How does a binder grip helices that mix greasy leucine, isoleucine and methionine side chains with charged arginines and a glutamate? That is the problem posed by this site on an HTH iclR-type domain-containing protein from Cupriavidus. All structures here are computed, and each effect reflects a prediction model's assessment of the interface, not a measurement.

The target: MCTPNPILPTGSPLRMPAKPSTPNGVQSLTRAFALLELLAEHHETGLTLQDLAIKAGIDRTTAHRMARFLEAAGYIEREPASKRLHLGTTAMSLGLRAMNRPPPGSVLVTRMKALARLTGDAVFLIVRIGDHGHCLHTEEGSHRIKSFHMLTGSSRLLGQGTGSMALLARLGNDAVRAHYERHRAEYEAGGLSLMKLMRGVERCRACGYALAGADGVAGVGYALPMAMHAEAAISIVSAASRMPVARRHEMGQIIGGMFAGD

The starting binder, a nanobody: EVQLVESGGGLVQPGGSLRLSCAASGGTSSDSITGWFRQAPGKEREFVAAILSIDGATAYADSVKGRFTISADNSKNTAYLQMNSLKPEDTAVYYCAKIVPYFNFDWGQGTLVTVSS

In silico complex, binder last:
């Protein structure tokens, strides 16, 4: 592997002194949040310090120092026997306190419960944070879908879920393309090309709701009005055999109305 | 076992009004999601309006906003579609639908609305 050695442009290059980069404290904050996000993704099993350093792209000494700091603050906990790192109780408390003021309010939760009961299917509240949709609330129906399971607290790229797709569709085309390019490897590993993502976005804009299906699972997603607090969406997910395409459209129109008029 | 019966269809002049009813029998849920759909000859069935009975939230297709009003009377287990300022384009068979388990609908038999030009 070669060390990059950029060739300075000739002909018209402008070589101005760059503004000083952000202080080390800002970089340390970025890295600390990245560590917490990695631990959130792997919270159930935990990560060794070595795994954490590799996944975060930082040297082990820096990862150790940062993990010790976060552990002292209670954001990281170390399993004594395995030495695996997990989210700590301070992180748990912070999230629970944040939920005392949830994005959707009590009316939305009441409607989610009704929808889950009446359809028998799972209903999710998805909130956009950066490039990801985070599931902040789940209402279980009477039927469980073995091949698809979304827990409260989980997250996925915006293009990888029905509610998340509805949020992605609110962006302009250039922003959607930029989003894909930032995550191209992950999207391609999941079998989703840029063309396929853009077609899904266009379909969602035309219908007013997102439709998706994969691996025997299908869903309908609807982005909530911006006035309802944050960029949030409702997603209903069921077995694909129970969601023929025509029925998904009919349900999407009803769902859109149920959650739009507040 | 829920049965849905639509009524109130008929022939009306442009600009006129009709009130459709969707009476449900059987079932005892205090909440429901009831919708109206319509199908014109040679066209796909399209959404018209929906109501969530528990809190009265409503939805309307853009083509009927401001002209149609959906409502529910929970004591009679009946949903209504008040259609005002009717246009020839509103000519269709109107179907009542209720959301049921397994991501499905119970459908009524339909009621014909004809708006003569």
């Amino acid at each position: 592997m070669c060390t990059p050695n950029p060739i300075l442009p000739t002909g018209s290059p402008l070589r101005m002194p760059a503004k000083p980069s952000t202080p080390n404290g800002v970089q340390s904050l970025t890295r600390a949040f990245a560590l917490l996000e990695l631990l959130a993704e792997h919270h159930e099993t935990g990560l060794t310090l070595q795994d954490l350093a590799i996944k975060a792209g930082i040297d082990r000494t820096t990862a150790h120092r940062m993990a010790r700091f976060l552990e002292a603050a209670g954001y990281i906990e170390r399993e004594p026997a395995s030495k695996r790192l997990h989210l700590g109780t301070t992180a748990m408390s912070l999230g629970l306190r944040a939920m005392n003021r949830p994005p959707p309010g009590s009316v939305l939760v009441t409607r989610m419960k009704a929808l889950a009961r009446l359809t028998g299917d799972a209903v999710f509240l998805i909130v956009r944070i950066g490039d990801h949709g985070h599931c902040l609330h789940t209402e279980e129906g009477s039927h469980r879908i073995k091949s698809f399971h979304m827990l409260t607290g989980s997250s996925r790229l915006l293009g990888q879920g029905t509610g998340s797709m509805a949020l992605l569709a609110r962006l302009g085309n250039d922003a959607v393309r930029a989003h894909y390019e930032r995550h191209r490897a992950e999207y391609e590993a999941g079998g989703l090309s840029l063309m396929k993502l853009m077609r899904g976005v266009e379909r969602c804009r035309a219908c007013g709701y997102a439709l998706a299906g994969a691996d025997g699972v299908a869903g309908v997603g609807y982005a909530l009005p911006m006035a309802m607090h944050a960029e949030a969406a409702i997603s209903i997910v069921s077995a694909a055999s129970r969601m023929p395409v025509a029925r998904r459209h009919e349900m999407g129109q009803i769902i859109g109305g149920m959650f739009a008029g507040d | 076992e829920v049965q849905l019966v639509e009524s109130g269809g008929g022939l009306v002049q442009p600009g006129g009004s009709l009130r459709l009813s969707c009476a449900a029998s059987g079932g005892t849920s205090s909440d429901s999601i009831t919708g109206w759909f319509r199908q014109a000859p040679g066209k796909e069935r399209e959404f018209v309006a929906a109501i969530l009975s528990i809190d009265g939230a409503t939805a309307y297709a853009d083509s009927v906003k401001g002209r149609f009003t959906i409502s529910a009377d929970n004591s009679k287990n009946t949903a209504y579609l008040q259609m005002n300022s009717l246009k020839p384009e509103d000519t269709a068979v109107y179907y009542c639908a209720k959301i049921v388990p397994y991501f499905n609908f119970d459908w009524g038999q339909g009621t014909l609305v004809t708006v003569s030009s």

Numbering is sequential along each chain, without an antibody scheme. Swapped residues always belong to the binder, and the partners they touch belong to the target.

The first round changes alanine 57 to leucine in CDR2, where the alanine only grazes Arg111 and Met258. Is predicted binding stronger or weaker? Neither; it is about equal. Leucine rests against both residues, but the added contact apparently earns little, and alanine stays.

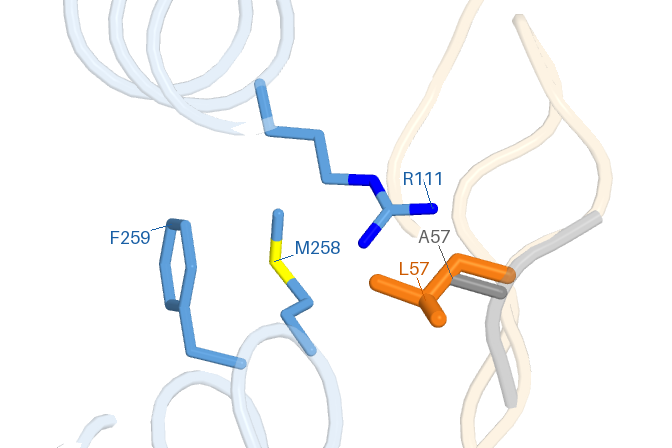
Alanine 57 to leucine, with the old side chain gray, the new one orange, and the target's Arg111, Met258 and Phe259 blue. Throughout, dashed lines are the polar contacts of just the one model drawn; some don't hold up in repeat predictions, and the text doesn't count them.

Next come isoleucine 33 to tryptophan, aspartate 55 to alanine, isoleucine 99 to valine and phenylalanine 103 to tryptophan. Ile33 (CDR1) lies against Leu118 and Met258, and Asp55 (CDR2) forms a salt bridge with Arg111. In CDR3, Ile99 and Phe103 both touch Met251, among other greasy residues. What is the likely effect? A large predicted loss, with no reliable pose. Crowding or the missing charge could be responsible, but the swaps cannot be separated.

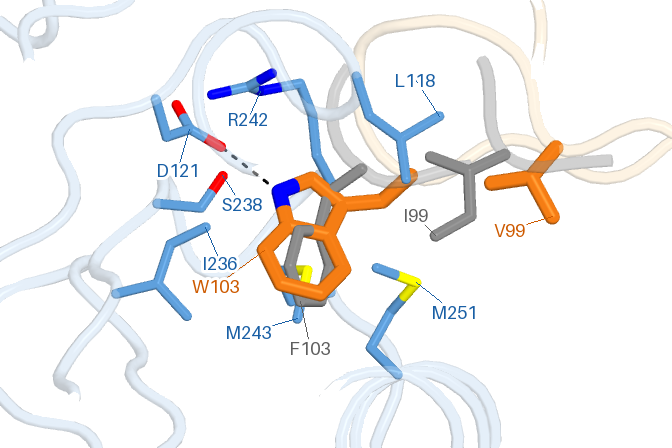
Phenylalanine 103 to tryptophan and isoleucine 99 to valine, near the target's Leu118, Ile236 and Met251.

Now take isoleucine 33 to leucine with alanine 50 to lysine. Ile33 touches Leu118 and Met258, while Ala50 (CDR2) sits against Ile254. Which is predicted to bind more tightly, this variant or the best design so far? The existing design, by far; the variant cannot be placed with confidence. A long, charged lysine plausibly fits badly against Ile254.

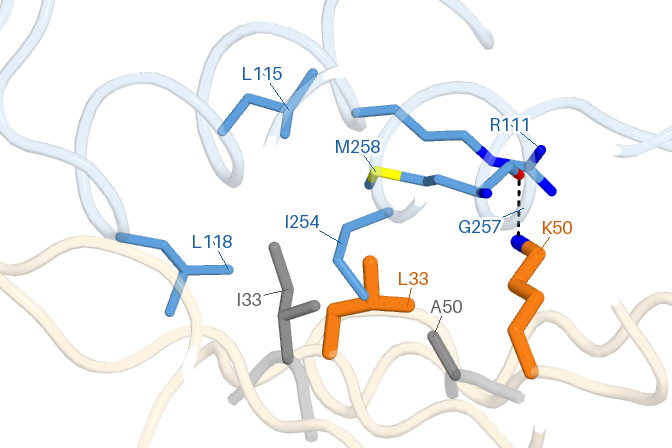
Isoleucine 33 to leucine and alanine 50 to lysine, near the target's Leu118, Ile254 and Met258.

Consider tyrosine 102 to asparagine. This CDR3 tyrosine leans on His143 and Arg242 and makes a backbone hydrogen bond with Thr119. Should binding be stronger or weaker? Much stronger, by prediction, and the swap is kept. Asn102 hydrogen-bonds to His143 and Arg247, and its backbone now pairs with Leu118. A compact amide seems to suit these polar neighbours better than a bulky ring.

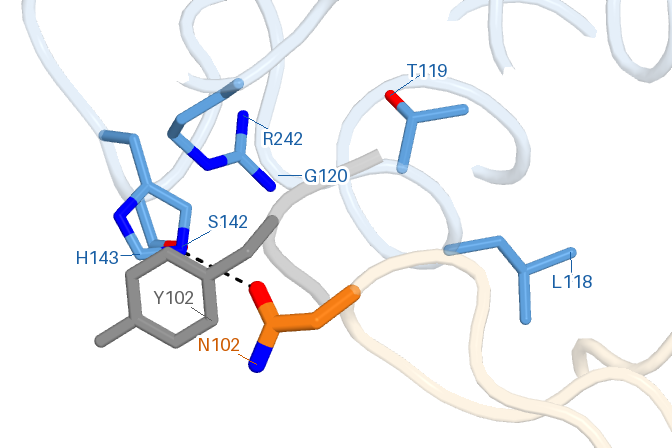
Tyrosine 102 to asparagine, near the target's Leu118, Thr119, His143 and Arg242.

The next round combines serine 30 to glutamate, threonine 34 to valine, valine 100 to glycine and phenylalanine 103 to tryptophan. The two CDR1 residues make no lasting contact, Val100 brushes Leu118, and Phe103 nestles among Thr119, Arg247, Glu250, Met251 and Ile255. What effect is expected? A gain in predicted binding, so all four carry forward. Trp103 adds contact with Ile254 and a hydrogen bond to Glu250. Its larger ring, which carries an NH donor, may suit this partly polar pocket, though no swap is isolated.

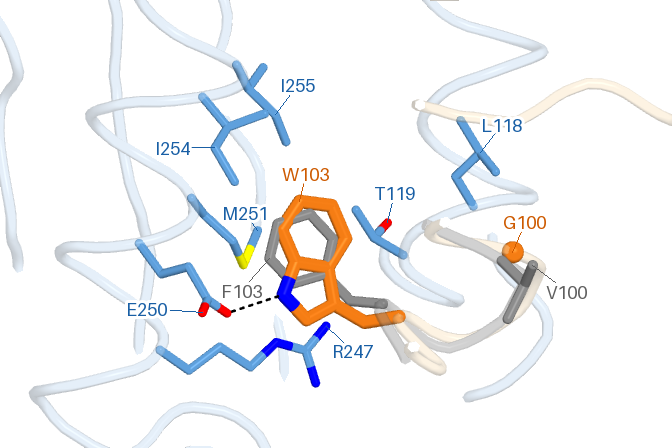
Phenylalanine 103 to tryptophan and valine 100 to glycine, near the target's Leu118, Glu250, Met251 and Ile254.

Try aspartate 31 to glutamate with leucine 52 to tyrosine. Asp31 (CDR1) forms a salt bridge with Arg117, and Leu52 (CDR2) touches Arg111 and Met258. Does the model favor this variant or the best design so far? The latter, by a wide margin. Glu31 keeps the bridge, but Tyr52 trades Arg111 for Ala114, and the binder's Asn102 loses a backbone bond with Arg117. Extra bulk may unseat the loops.

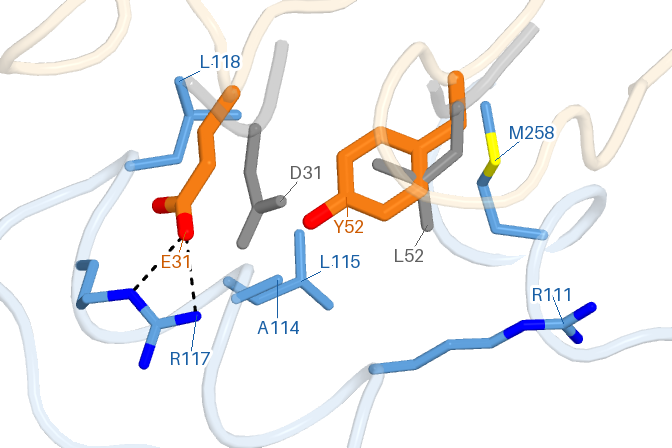
Leucine 52 to tyrosine and aspartate 31 to glutamate, near the target's Arg111, Ala114, Arg117 and Met258.

Then come leucine 52 to asparagine, threonine 58 to histidine, isoleucine 99 to histidine and phenylalanine 105 to glycine. Leu52 lies on Arg111 and Met258, Phe105 (CDR3) on Glu250, and the other two touch only lightly. Stronger or weaker? Predicted binding is much weaker. The nanobody docks differently, with Asn52 bonding to the backbone of Leu118 and His99 against Glu250 and Ile254. Losing greasy side chains may undermine the earlier pose.

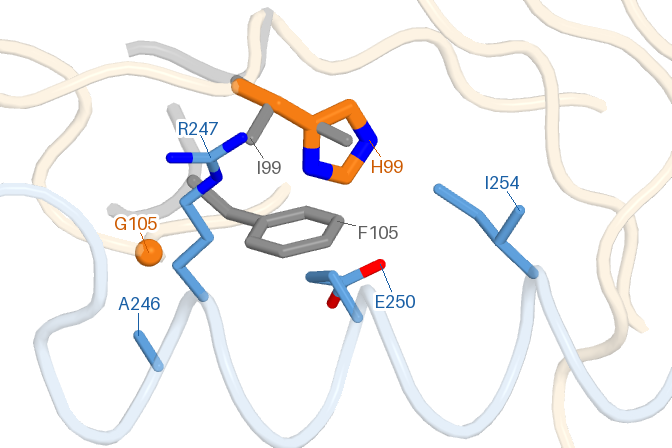
Isoleucine 99 to histidine and phenylalanine 105 to glycine, with the old binder laid onto the new pose near the target's Glu250 and Ile254.

Another round makes aspartate 31 to glutamate, alanine 50 to tyrosine, aspartate 55 to glutamine and phenylalanine 105 to tyrosine. The aspartates pair with Arg117 and Arg111 respectively, Ala50 skims Ile254 and Met258, and Phe105 meets Glu250. What is likely to happen? Predicted binding falls steeply, and no dependable pose emerges. A ring at 50 and a neutral residue at 55 are both suspects.

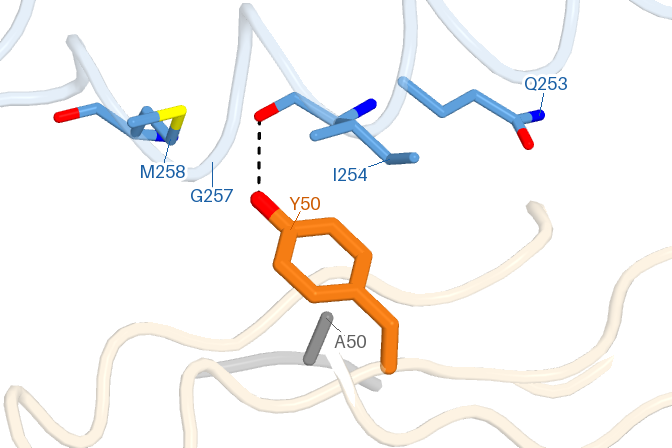
Alanine 50 to tyrosine, near the target's Ile254, Gly257 and Met258.

Now combine isoleucine 33 to tyrosine, isoleucine 51 to valine, aspartate 55 to serine and asparagine 102 to glutamine. Ile33 contacts Leu118, Ile254 and Met258, Ile51 grazes Met258, Asp55 pairs with Arg111, and Asn102's bonds include Ser142 and His143. Which should bind more tightly, this or the best design so far? The prediction strongly favors the existing design and leaves the variant's pose uncertain. Glutamine might overreach asparagine's partners, but any of the swaps could contribute.

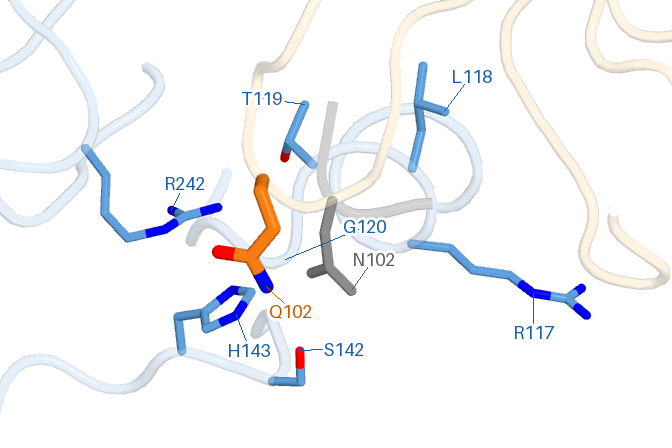
Asparagine 102 to glutamine, near the target's Leu118, Ser142 and His143.

Take isoleucine 51 to methionine with aspartate 55 to serine, again changing a faint Met258 contact and the Arg111 salt bridge. Is modelled binding stronger or weaker? Far weaker. The pose shifts, neither new residue holds a contact, and the binder's Leu52 slips off Arg111. Since Ile51 contributes little contact, the lost charge is the likelier cause.

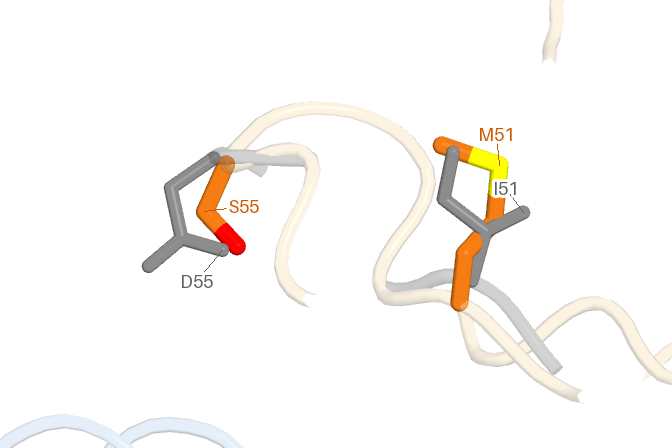
Aspartate 55 to serine and isoleucine 51 to methionine, with the old binder laid onto the new pose and no target residue close enough to draw.

Next are serine 32 to threonine, leucine 52 to serine, alanine 59 to glycine and phenylalanine 105 to alanine. Ser32 brushes Leu118, Leu52 touches Arg111 and Met258, Ala59 rests on Ile254 and Gly257, and Phe105 on Glu250. What is the expected effect? A loss in predicted binding. Ser52 keeps only Met258, Gly59 hardly touches, and Ala105 loses contact, suggesting that the smaller side chains leave gaps.

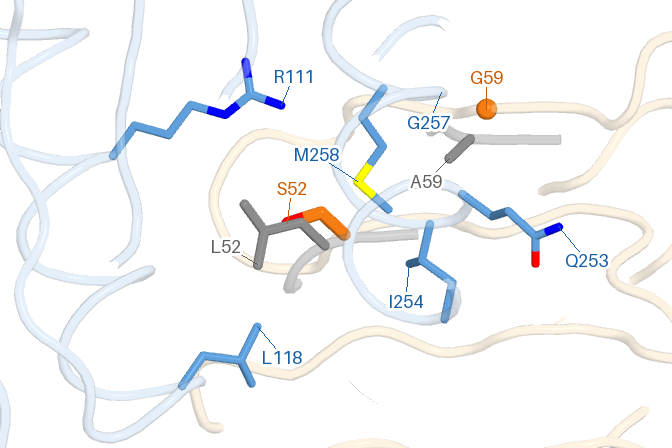
Alanine 59 to glycine and leucine 52 to serine, near the target's Arg111, Ile254, Gly257 and Met258.

Consider aspartate 31 to valine with alanine 50 to methionine. Asp31 pairs with Arg117, and Ala50 lies just within reach of Ile254 and Met258. Is this variant or the best design so far the tighter predicted binder? The existing design, by a long way. Val31 gains Leu118 but forfeits the salt bridge. Met50 reaches Gly257 and Met258, while the binder's Ile33 and Phe47 lose Ile254, perhaps pushed off by its bulk.

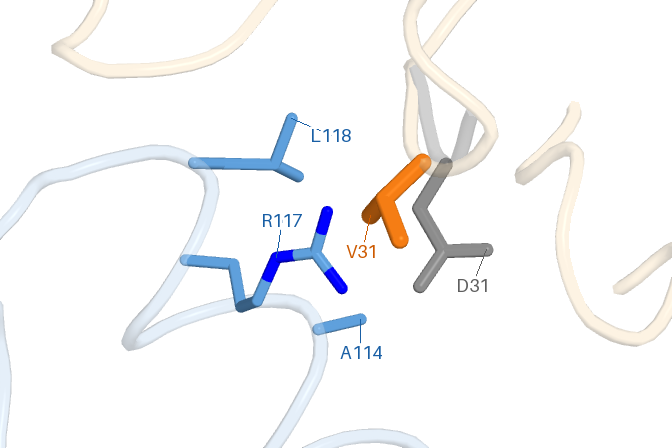
Aspartate 31 to valine, near the target's Ala114, Arg117 and Leu118.

The following round pairs serine 29 to leucine with phenylalanine 105 to lysine. Ser29 (CDR1) has no steady partner, and Phe105 lies against Glu250. Stronger or weaker? Predicted binding is stronger, and both swaps are kept. Lys105 forms a salt bridge with Glu250, while Leu29 still has no partner. Matching the acid with a positive charge is the probable reason, though it is not tested alone.

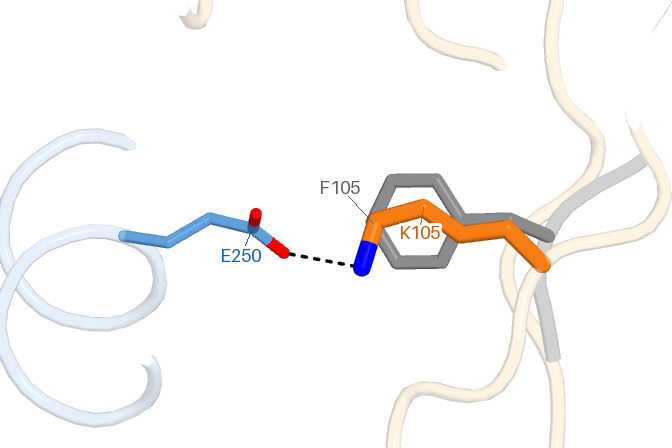
Phenylalanine 105 to lysine, beside the target's Glu250.

Now try isoleucine 51 to leucine with lysine 105 to glutamate. Ile51 grazes Met258, and Lys105 pairs with Glu250. What is the likely effect? A large drop in predicted binding. Leu51 touches as faintly as before, but Glu105 loses its partner, consistent with two acids repelling.

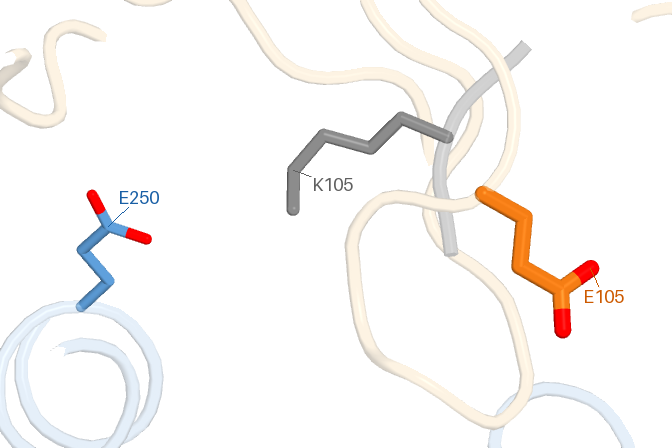
Lysine 105 to glutamate, with the target's Glu250.

Isoleucine 33 to leucine returns, this time alone, with Ile33 now resting on Leu115 and Leu118. Which binds more tightly in the model, the variant or the best design so far? Neither; they look equivalent, so isoleucine stays. Leu33 touches these residues more lightly, yet seems tolerated. That points toward lysine 50 in the earlier pairing, although the background has since changed.

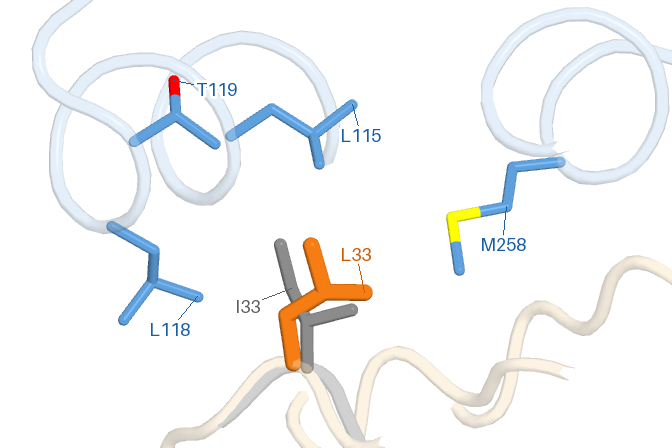
Isoleucine 33 to leucine, near the target's Leu115, Leu118, Thr119 and Met258.

Take leucine 52 to tyrosine with tryptophan 103 to isoleucine. Leu52 touches Arg111, Ala114 and Met258. Trp103 sits among Thr119, Arg247, Met251 and Ile254, now hydrogen-bonding to Asp121. Is predicted binding stronger or weaker? Much weaker, with no trustworthy pose. Isoleucine may underfill the pocket, but Tyr52 also accompanied an earlier loss, so the blame is unresolved.

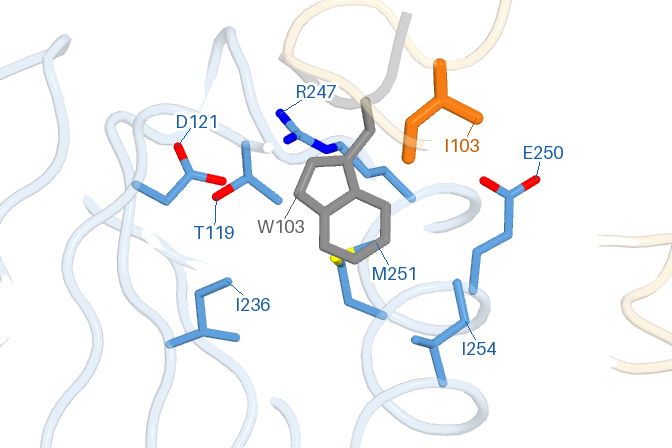
Tryptophan 103 to isoleucine, near the target's Thr119, Asp121, Arg247 and Met251.

The best design overall carries Leu29, Glu30, Val34, Gly100, Asn102, Trp103 and Lys105. Its modelled interface is confident, and it is predicted to bind far better than the start.

Its sequence: EVQLVESGGGLVQPGGSLRLSCAASGGTLEDSIVGWFRQAPGKEREFVAAILSIDGATAYADSVKGRFTISADNSKNTAYLQMNSLKPEDTAVYYCAKIGPNWNKDWGQGTLVTVSS

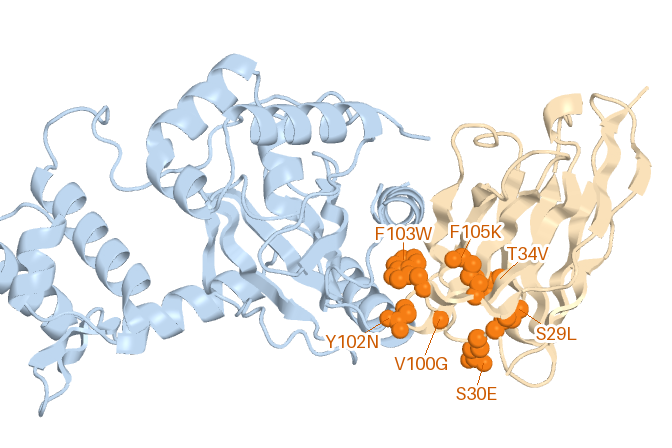
The final complex, with the target pale blue, the binder pale orange, and side chains that differ from the start as orange spheres.

For this target, the predictions favor greasy contacts bordered by matched charges. CDR3 does best with asparagine at 102 bonding to the target's His143, the only gain traced to a single swap, a large aromatic at 103 against Met251, and lysine at 105 facing Glu250. Aspartates at binder positions 31 and 55 answer Arg117 and Arg111. The target's Leu118, Ile254 and Met258 suit modest nonpolar partners: isoleucine or leucine at 33, leucine at 52, and alanine at 50 and 59. Enlarging position 57 brings no predicted benefit. On evidence from combined swaps, the predictions argue against removing either acid, adding bulk at 50, putting rings at 33 or 52, making 52 small and polar, or placing an acid opposite Glu250.